Shaping a minibinder against a CHC2 zinc finger protein

The starting design is an 82-residue helical minibinder seated against a CHC2 zinc finger domain-containing protein from Bacteroidales. All structures and changes in binding here come from computation, not measurement.

Target sequence: MMNIEHIKSLSLKDYLANKGYYPVKEYTTYGMYRSPFREESSPSFKVDYRANLWYDFGRGEGGSIIDLVMKLHGCTLSQSIGLLENRVRLALLRRTTLNDR

Starting binder: MSLFEIARRLLRRDVRELLETEDSEEAIEQARRRFLEFLRSMKRDPNYREFFEGMDEEDFRWFADNYADTVRELLREARRRR

Here is the predicted structure of the unmutated complex.
Amino acid sequence: MMNIEHIKSLSLKDYLANKGYYPVKEYTTYGMYRSPFREESSPSFKVDYRANLWYDFGRGEGGSIIDLVMKLHGCTLSQSIGLLENRVRLALLRRTTLNDR
Amino acid sequence: MSLFEIARRLLRRDVRELLETEDSEEAIEQARRRFLEFLRSMKRDPNYREFFEGMDEEDFRWFADNYADTVRELLREARRRR
Repeated sequence: MMNIEHIKSLSLKDYLANKGYYPVKEYTTYGMYRSPFREESSPSFKVDYRANLWYDFGRGEGGSIIDLVMKLHGCTLSQSIGLLENRVRLALLRRTTLNDR
Repeated sequence: MSLFEIARRLLRRDVRELLETEDSEEAIEQARRRFLEFLRSMKRDPNYREFFEGMDEEDFRWFADNYADTVRELLREARRRR
């Protein structure tokens, strides 16, 4: 039962890395990625590491990890929250042994 | 107002104006120019310029080209619903 602010704090960089997306250009406070929404030769998708927000200059839009999941999966807000909660739960189970319970 | 909210409002205005215009290619070019000028303006603005640190004019032109393609796609979708 995670609240929306905790879900929004999940690292965009880590999420994208788990999906196979890595920065093409990287700076201390942000990275530029090829957009996950289209094929492109130069990066136009910014991930701000400090704010933990993304901005796709090609679409003129951005948002939180929740917004990203919604657009990538074509799903509702409620569904995106569920997907992110499940990812966190699976990560915690990996760090703890289920057999001890 | 966040940069994201400003940008979203520009996209909505560009799409709305495009739907009311008979010359789609001219309207798309105007949307591209408005977005390019938006990026230039925000980089000059003390409140927003840190967001664009490390980006140059070539980056902005690439971004604007992609933005124009997005506007064109949204127009095609809107016309299919008519």

The binder's F35 and L39 in helix 2, F51, F52 and M55 in the following loop, and F63 in helix 3 gather around the target's loop residue F57. In helix 1, F4 and A7 rest against the target's Y55. Farther out, binder E50 and D59 form salt bridges with target R50 and K25, respectively. Each candidate is built on the best design so far, the incumbent, and compared with it.

Problem. Do F to Y at position 4, A to Y at position 7 and F to L at position 51 weaken or strengthen predicted binding?

Solution. They weaken it greatly, and the incumbent stays. All three original residues touch the target's Y55, and the candidate has no reliable pose. Tyrosine may crowd the space alanine occupies, but the substitutions cannot be judged separately.

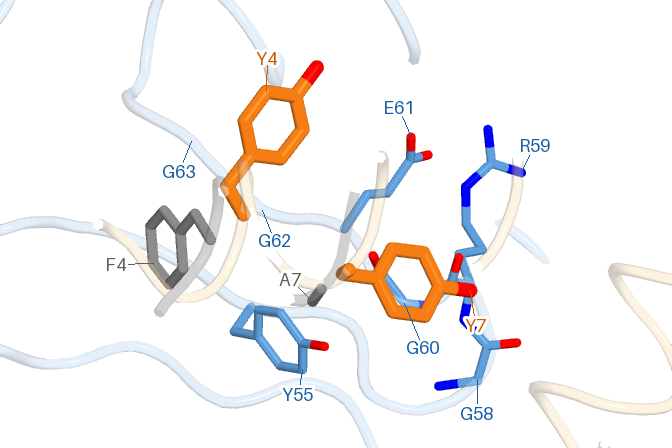
F to Y at position 4 and A to Y at position 7, overlaid on the earlier pose near target Y55 and G60, with old side chains gray, new ones orange and target residues blue. Here and below, any dashes link polar atoms that lie close in one sampled model; a bond that most other predictions lack is treated as absent in the text.

Problem. How would predicted binding shift with R to L at position 8 and E to F at position 50?

Solution. It would likely weaken sharply, so neither is kept. Binder R8 grazes target G60, and binder E50 pairs with target R50. Greasy replacements give up both charges, and no dependable pose emerges. Either could be responsible.

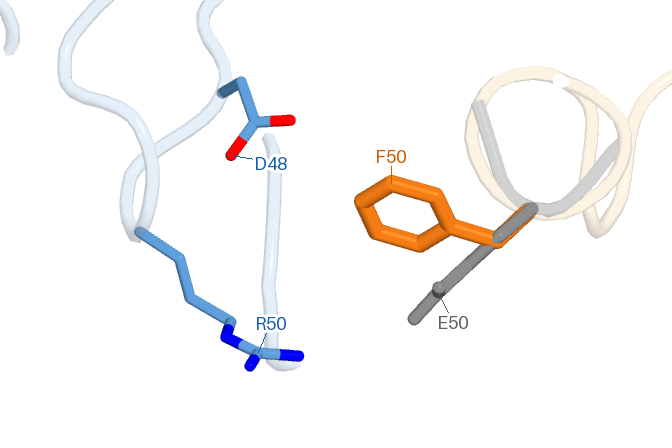
E to F at position 50, overlaid on the earlier pose near target D48 and R50.

Problem. Is the modelled grip weaker or stronger with E to M at position 50, F to L at position 52 and Y to N at position 67?

Solution. Much weaker, and the incumbent stands. The candidate cannot be placed with confidence. It gives up the charge facing target R50 and the ring against target F57. Binder Y67 hydrogen-bonds to target G58 through its backbone, so any cost there would presumably be indirect.

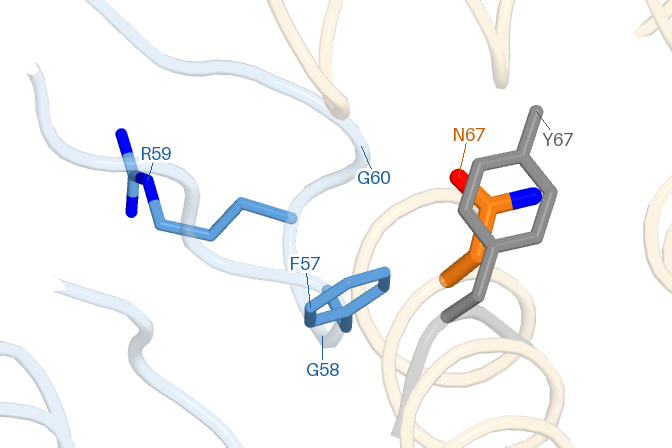
Y to N at position 67, overlaid on the earlier pose near target F57 and G58.

Problem. How is predicted binding affected by F to D at position 38 and F to L at position 63?

Solution. Very negatively, so both are dropped. Binder F38 only brushes target Y55, while binder F63 lies against target M32, S44 and F57. The new pose is uncertain. Aspartate in place of a hydrophobic helix residue might disturb the binder's own fold.

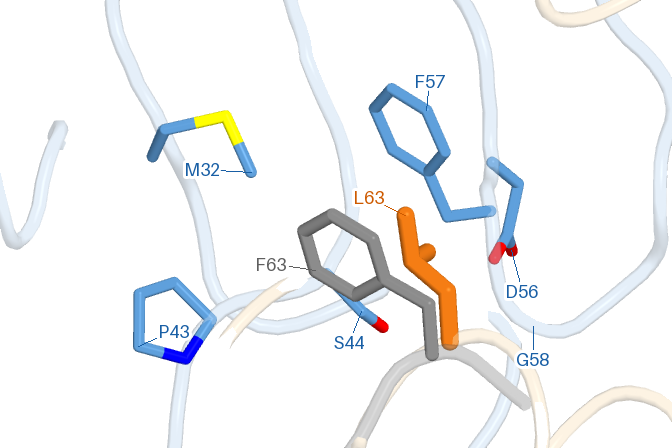
F to L at position 63, overlaid on the earlier pose near target M32, S44 and F57.

Problem. What is the predicted consequence of R to E at position 8, F to D at position 35 and L to I at position 39?

Solution. Decline, a steep one that leaves the incumbent in place. Binder R8 sits by target G60, and binder F35 and L39 cover target F57. The candidate finds no trustworthy pose. A charge beside that target ring is a plausible, untested cause.

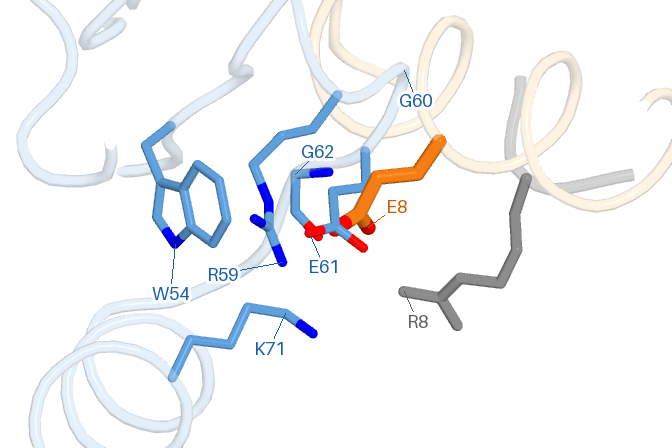
R to E at position 8, overlaid on the earlier pose near target R59, G60 and E61.

Problem. Would D to G at position 65 and N to G at position 66 give a better predicted binder?

Solution. Yes, and it becomes the incumbent. Position 65 has no steady target contact before or after. Binder N66 touches target R38 and G58 and hydrogen-bonds to E40, whereas glycine only skims that region. The pose shifts: binder L3 reaches target F57, and binder F4 reaches G60 and E61. The binder loses E50's salt bridge, E53's bond to target Y30 and M55's contact with target M32. Removing the side chains may let it settle differently.

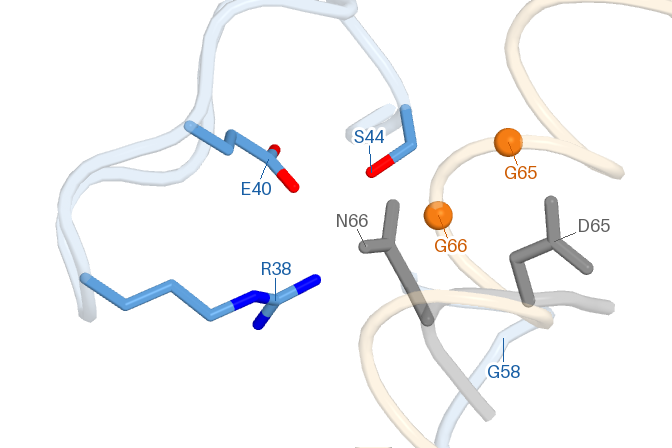
D to G at position 65 and N to G at position 66, near target R38, E40, S44 and G58.

Problem. Do L to S at position 3, M to L at position 55 and Y to F at position 67 weaken or strengthen predicted binding?

Solution. They weaken it markedly and are discarded. In the incumbent, L3 meets target F57, M55 meets target Y30 and K46, and Y67 meets target G58. No convincing pose remains. Serine offers an aromatic ring little hydrophobic surface, though the subtler substitutions may matter too.

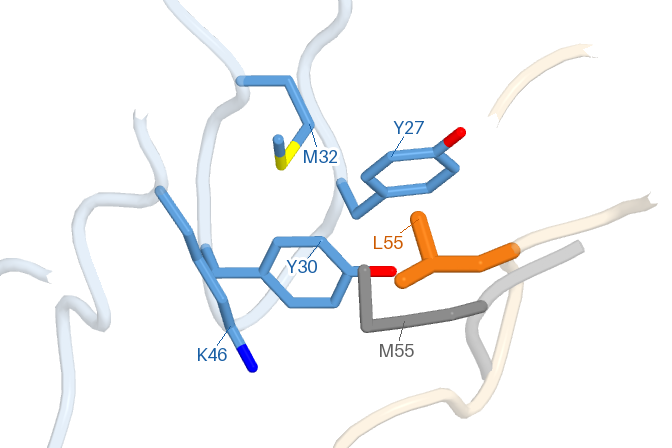
M to L at position 55, near target Y30, M32 and K46.

Problem. How would predicted binding shift with F to Q at position 51?

Solution. It would probably strengthen, making this the incumbent. Glutamine keeps the backbone hydrogen bond to target K46 but loses the ring's packing against K46, Y55 and F57. The ring is evidently dispensable, though the contacts do not explain the gain.

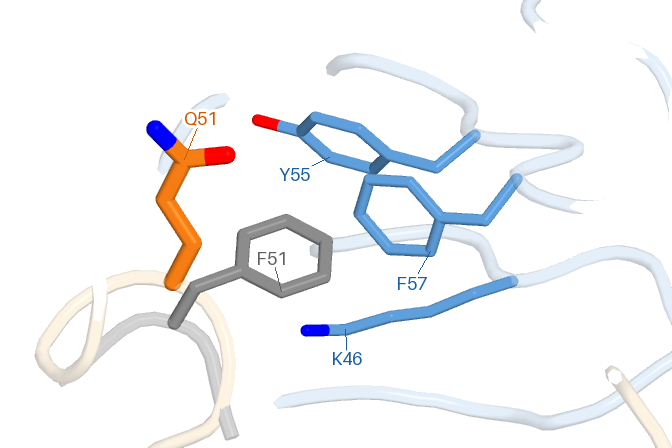
F to Q at position 51, near target K46, Y55 and F57.

Problem. Is the modelled grip weaker or stronger with R to F at position 8, G to A at position 54 and E to L at position 73?

Solution. Far weaker, so the incumbent holds. Binder F8 loses arginine's hydrogen bond to the backbone of target G60, and binder L73 loses glutamate's salt bridge with target R59. Binder D59 and T70 also lose packing. A54 gains a backbone bond to target Y30, apparently too little to compensate.

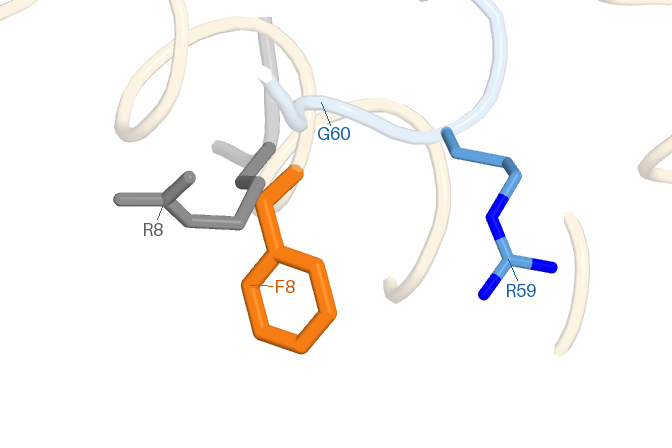
R to F at position 8, near target R59 and G60.

Problem. How is predicted binding affected by W to F at position 62, Y to Q at position 67 and E to W at position 73?

Solution. Very negatively, and none is retained. Binder W62 spans target K25, M32 and P43, binder Y67 lies against G58, and binder E73 pairs with R59. The candidate's placement is unreliable, perhaps because it sacrifices both aromatic surface and a charge pair.

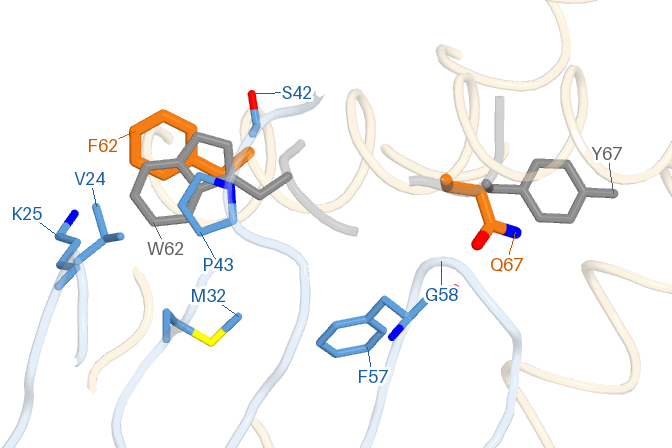
W to F at position 62 and Y to Q at position 67, near target K25, M32, P43 and G58.

Problem. What is the predicted consequence of G to N at position 54, D to M at position 59 and F to I at position 63?

Solution. Decline, and a large one, so the incumbent remains. Binder G54 grazes target Y30, and binder F63 contacts target F57 and nearby residues. Binder D59 forms a salt bridge with target K25 and a hydrogen bond with Y30. Methionine cannot replace those bonds, which may help explain why no firm pose is found.

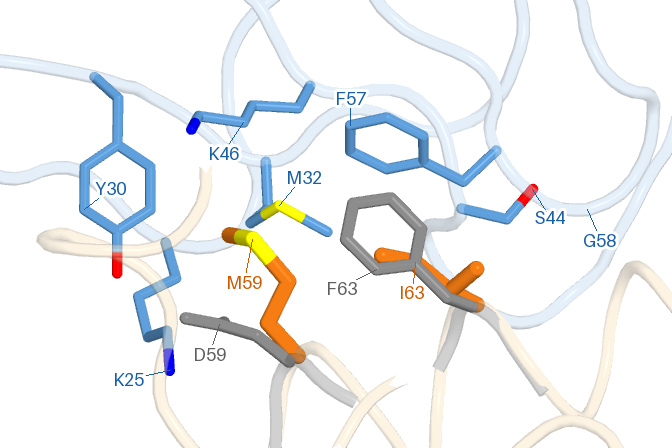
D to M at position 59 and F to I at position 63, overlaid on the earlier pose near target K25, Y30, M32 and F57.

Problem. Would F to M at position 4, Q to Y at position 51 and E to T at position 58 give a better predicted binder?

Solution. Yes, and all three enter the incumbent. Binder M4 keeps contact with target F57, G60 and E61 but leaves Y55 and G62. Binder Y51 keeps the backbone bond to target K46 and restores packing against Y55 and F57. Binder T58 gives up a salt bridge with target K25. Flexible methionine and the restored ring may fit well together, but no substitution earns sole credit.

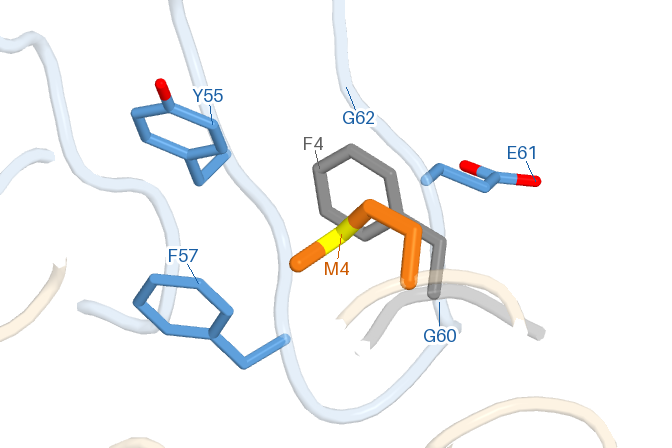
F to M at position 4, near target Y55, F57, G60 and E61.

Problem. Does E to Q at position 73 weaken or strengthen predicted binding?

Solution. It weakens it, so glutamate stays. The salt bridge with target R59 disappears, and glutamine merely brushes target R38. Amid other contact shifts, binder D69 comes near the like-charged target E40. Since the side chains are similar in size, charge probably matters here.

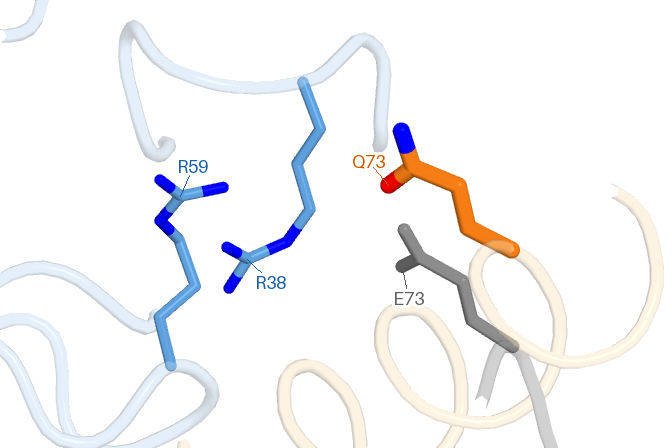
E to Q at position 73, near target R38 and R59.

Problem. How would predicted binding shift with E to D at position 53?

Solution. It would probably not shift, and the incumbent is kept. Both residues make only glancing contact with target Y30, so shortening the side chain while keeping its charge seems to matter little.

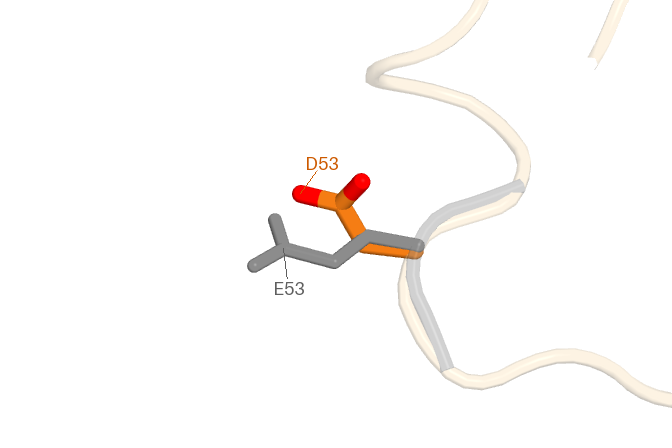
E to D at position 53, with no target residue close enough to be drawn.

Problem. Is the modelled grip weaker or stronger with L to Y at position 3, L to Y at position 11 and L to M at position 39?

Solution. Much weaker, and the candidate is set aside. Binder L3 rests on target F57, while L11 and L39 lightly touch target G58 and F57, respectively. No credible pose results, possibly because the tyrosines crowd this loop.

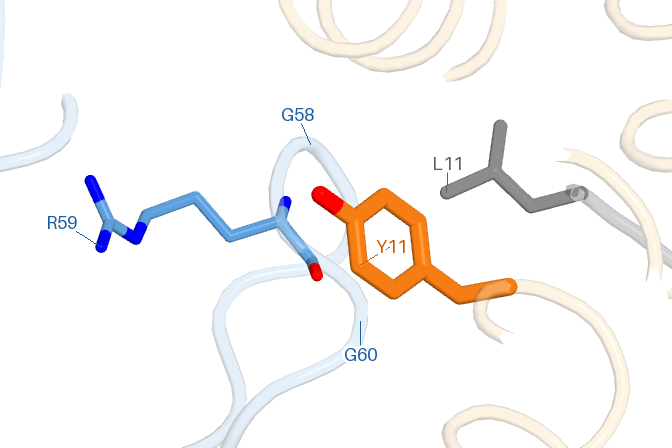
L to Y at position 11, near target G58, R59 and G60.

Problem. How is predicted binding affected by W to D at position 62?

Solution. Negatively, so tryptophan stays. Aspartate gains a salt bridge with target K25 and still touches P43, but loses M32. Binder D56 loses its own bridge to K25, and binder D69 nears target E40. The new charge seems only to displace an existing partner, at the cost of a broad ring.

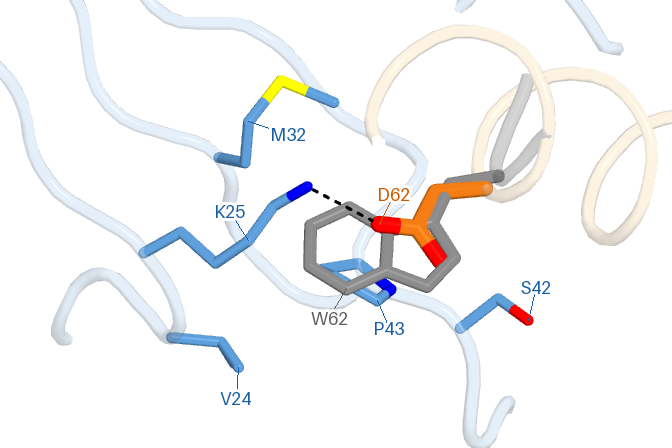
W to D at position 62, near target K25, M32 and P43.

Problem. What is the predicted consequence of A to I at position 7?

Solution. Decline, so alanine is retained. Isoleucine makes fuller contact with target F57 and G60, but binder F35 loses target F57 and G58, and binder D59 loses target M32. Despite some gains elsewhere, the added bulk appears to push neighbours out of place.

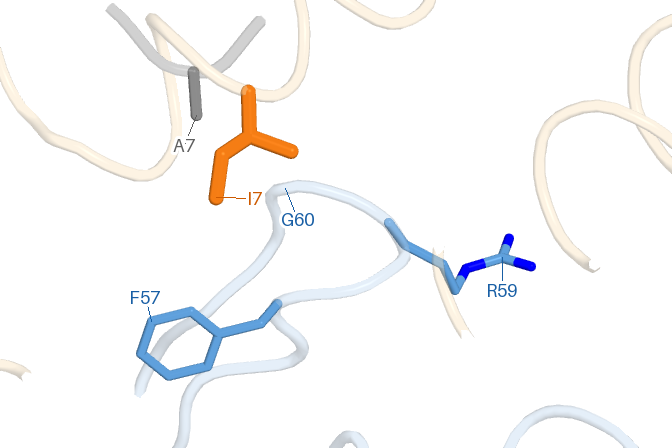
A to I at position 7, near target F57, R59 and G60.

Problem. Would F to A at position 63 give a better predicted binder?

Solution. Yes, and it becomes the incumbent. Alanine still touches target F57 but gives up M32 and S44. Binder E53 gains a backbone bond to target K46, M55 reaches target F57, and W62 reaches target V24, while binder F35 and Y51 leave F57. The freed space may allow better seating. Leucine and isoleucine here were tried only with other substitutions, so they establish no rule about size.

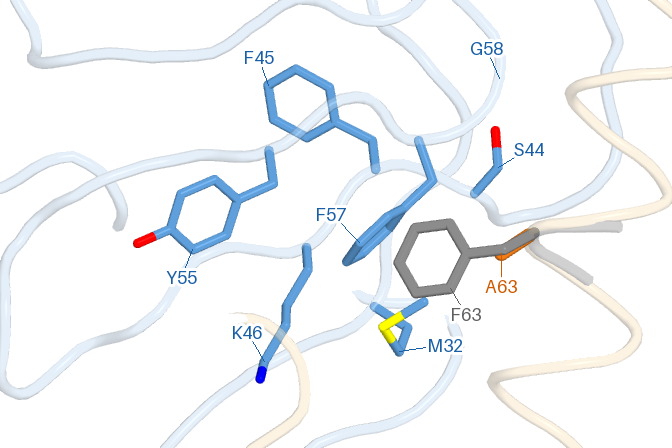
F to A at position 63, near target M32, S44 and F57.

This candidate is the overall best, predicted to bind far better than the start, with a confidently modelled interface. It carries M4, Y51, T58, A63, G65 and G66.

Final binder: MSLMEIARRLLRRDVRELLETEDSEEAIEQARRRFLEFLRSMKRDPNYREYFEGMDETDFRWAAGGYADTVRELLREARRRR

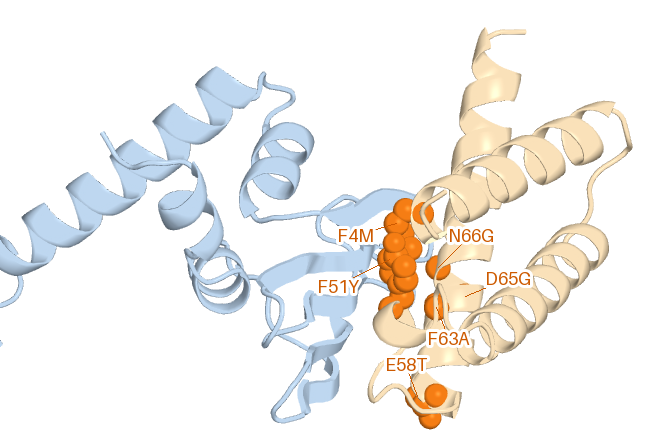
The final complex, with the target pale blue, the binder pale orange and side chains that differ from the start as orange spheres.

The predictions favor hydrophobic cover for target F57, supplied by binder L3, M4, F52, M55 and A63. They favor alanine at binder positions 7 and 63 and, as a pair, glycines at 65 and 66. A broad tryptophan suits position 62, across target V24, K25, M32 and P43. Position 51 keeps its backbone bond to target K46 with either glutamine or tyrosine.

Around this centre, the predictions favor an acid at binder position 73, facing target R59 or, in the final design, R38. The best design also has binder D56 and D59 pairing with target K25, and binder R8 bonding to the backbone of target G60, though none was tested alone. The predictions argue against adding bulk at position 7, neutralizing position 73 or trading the ring at position 62 for an acid. Extra contacts at one position can cost more among its neighbours.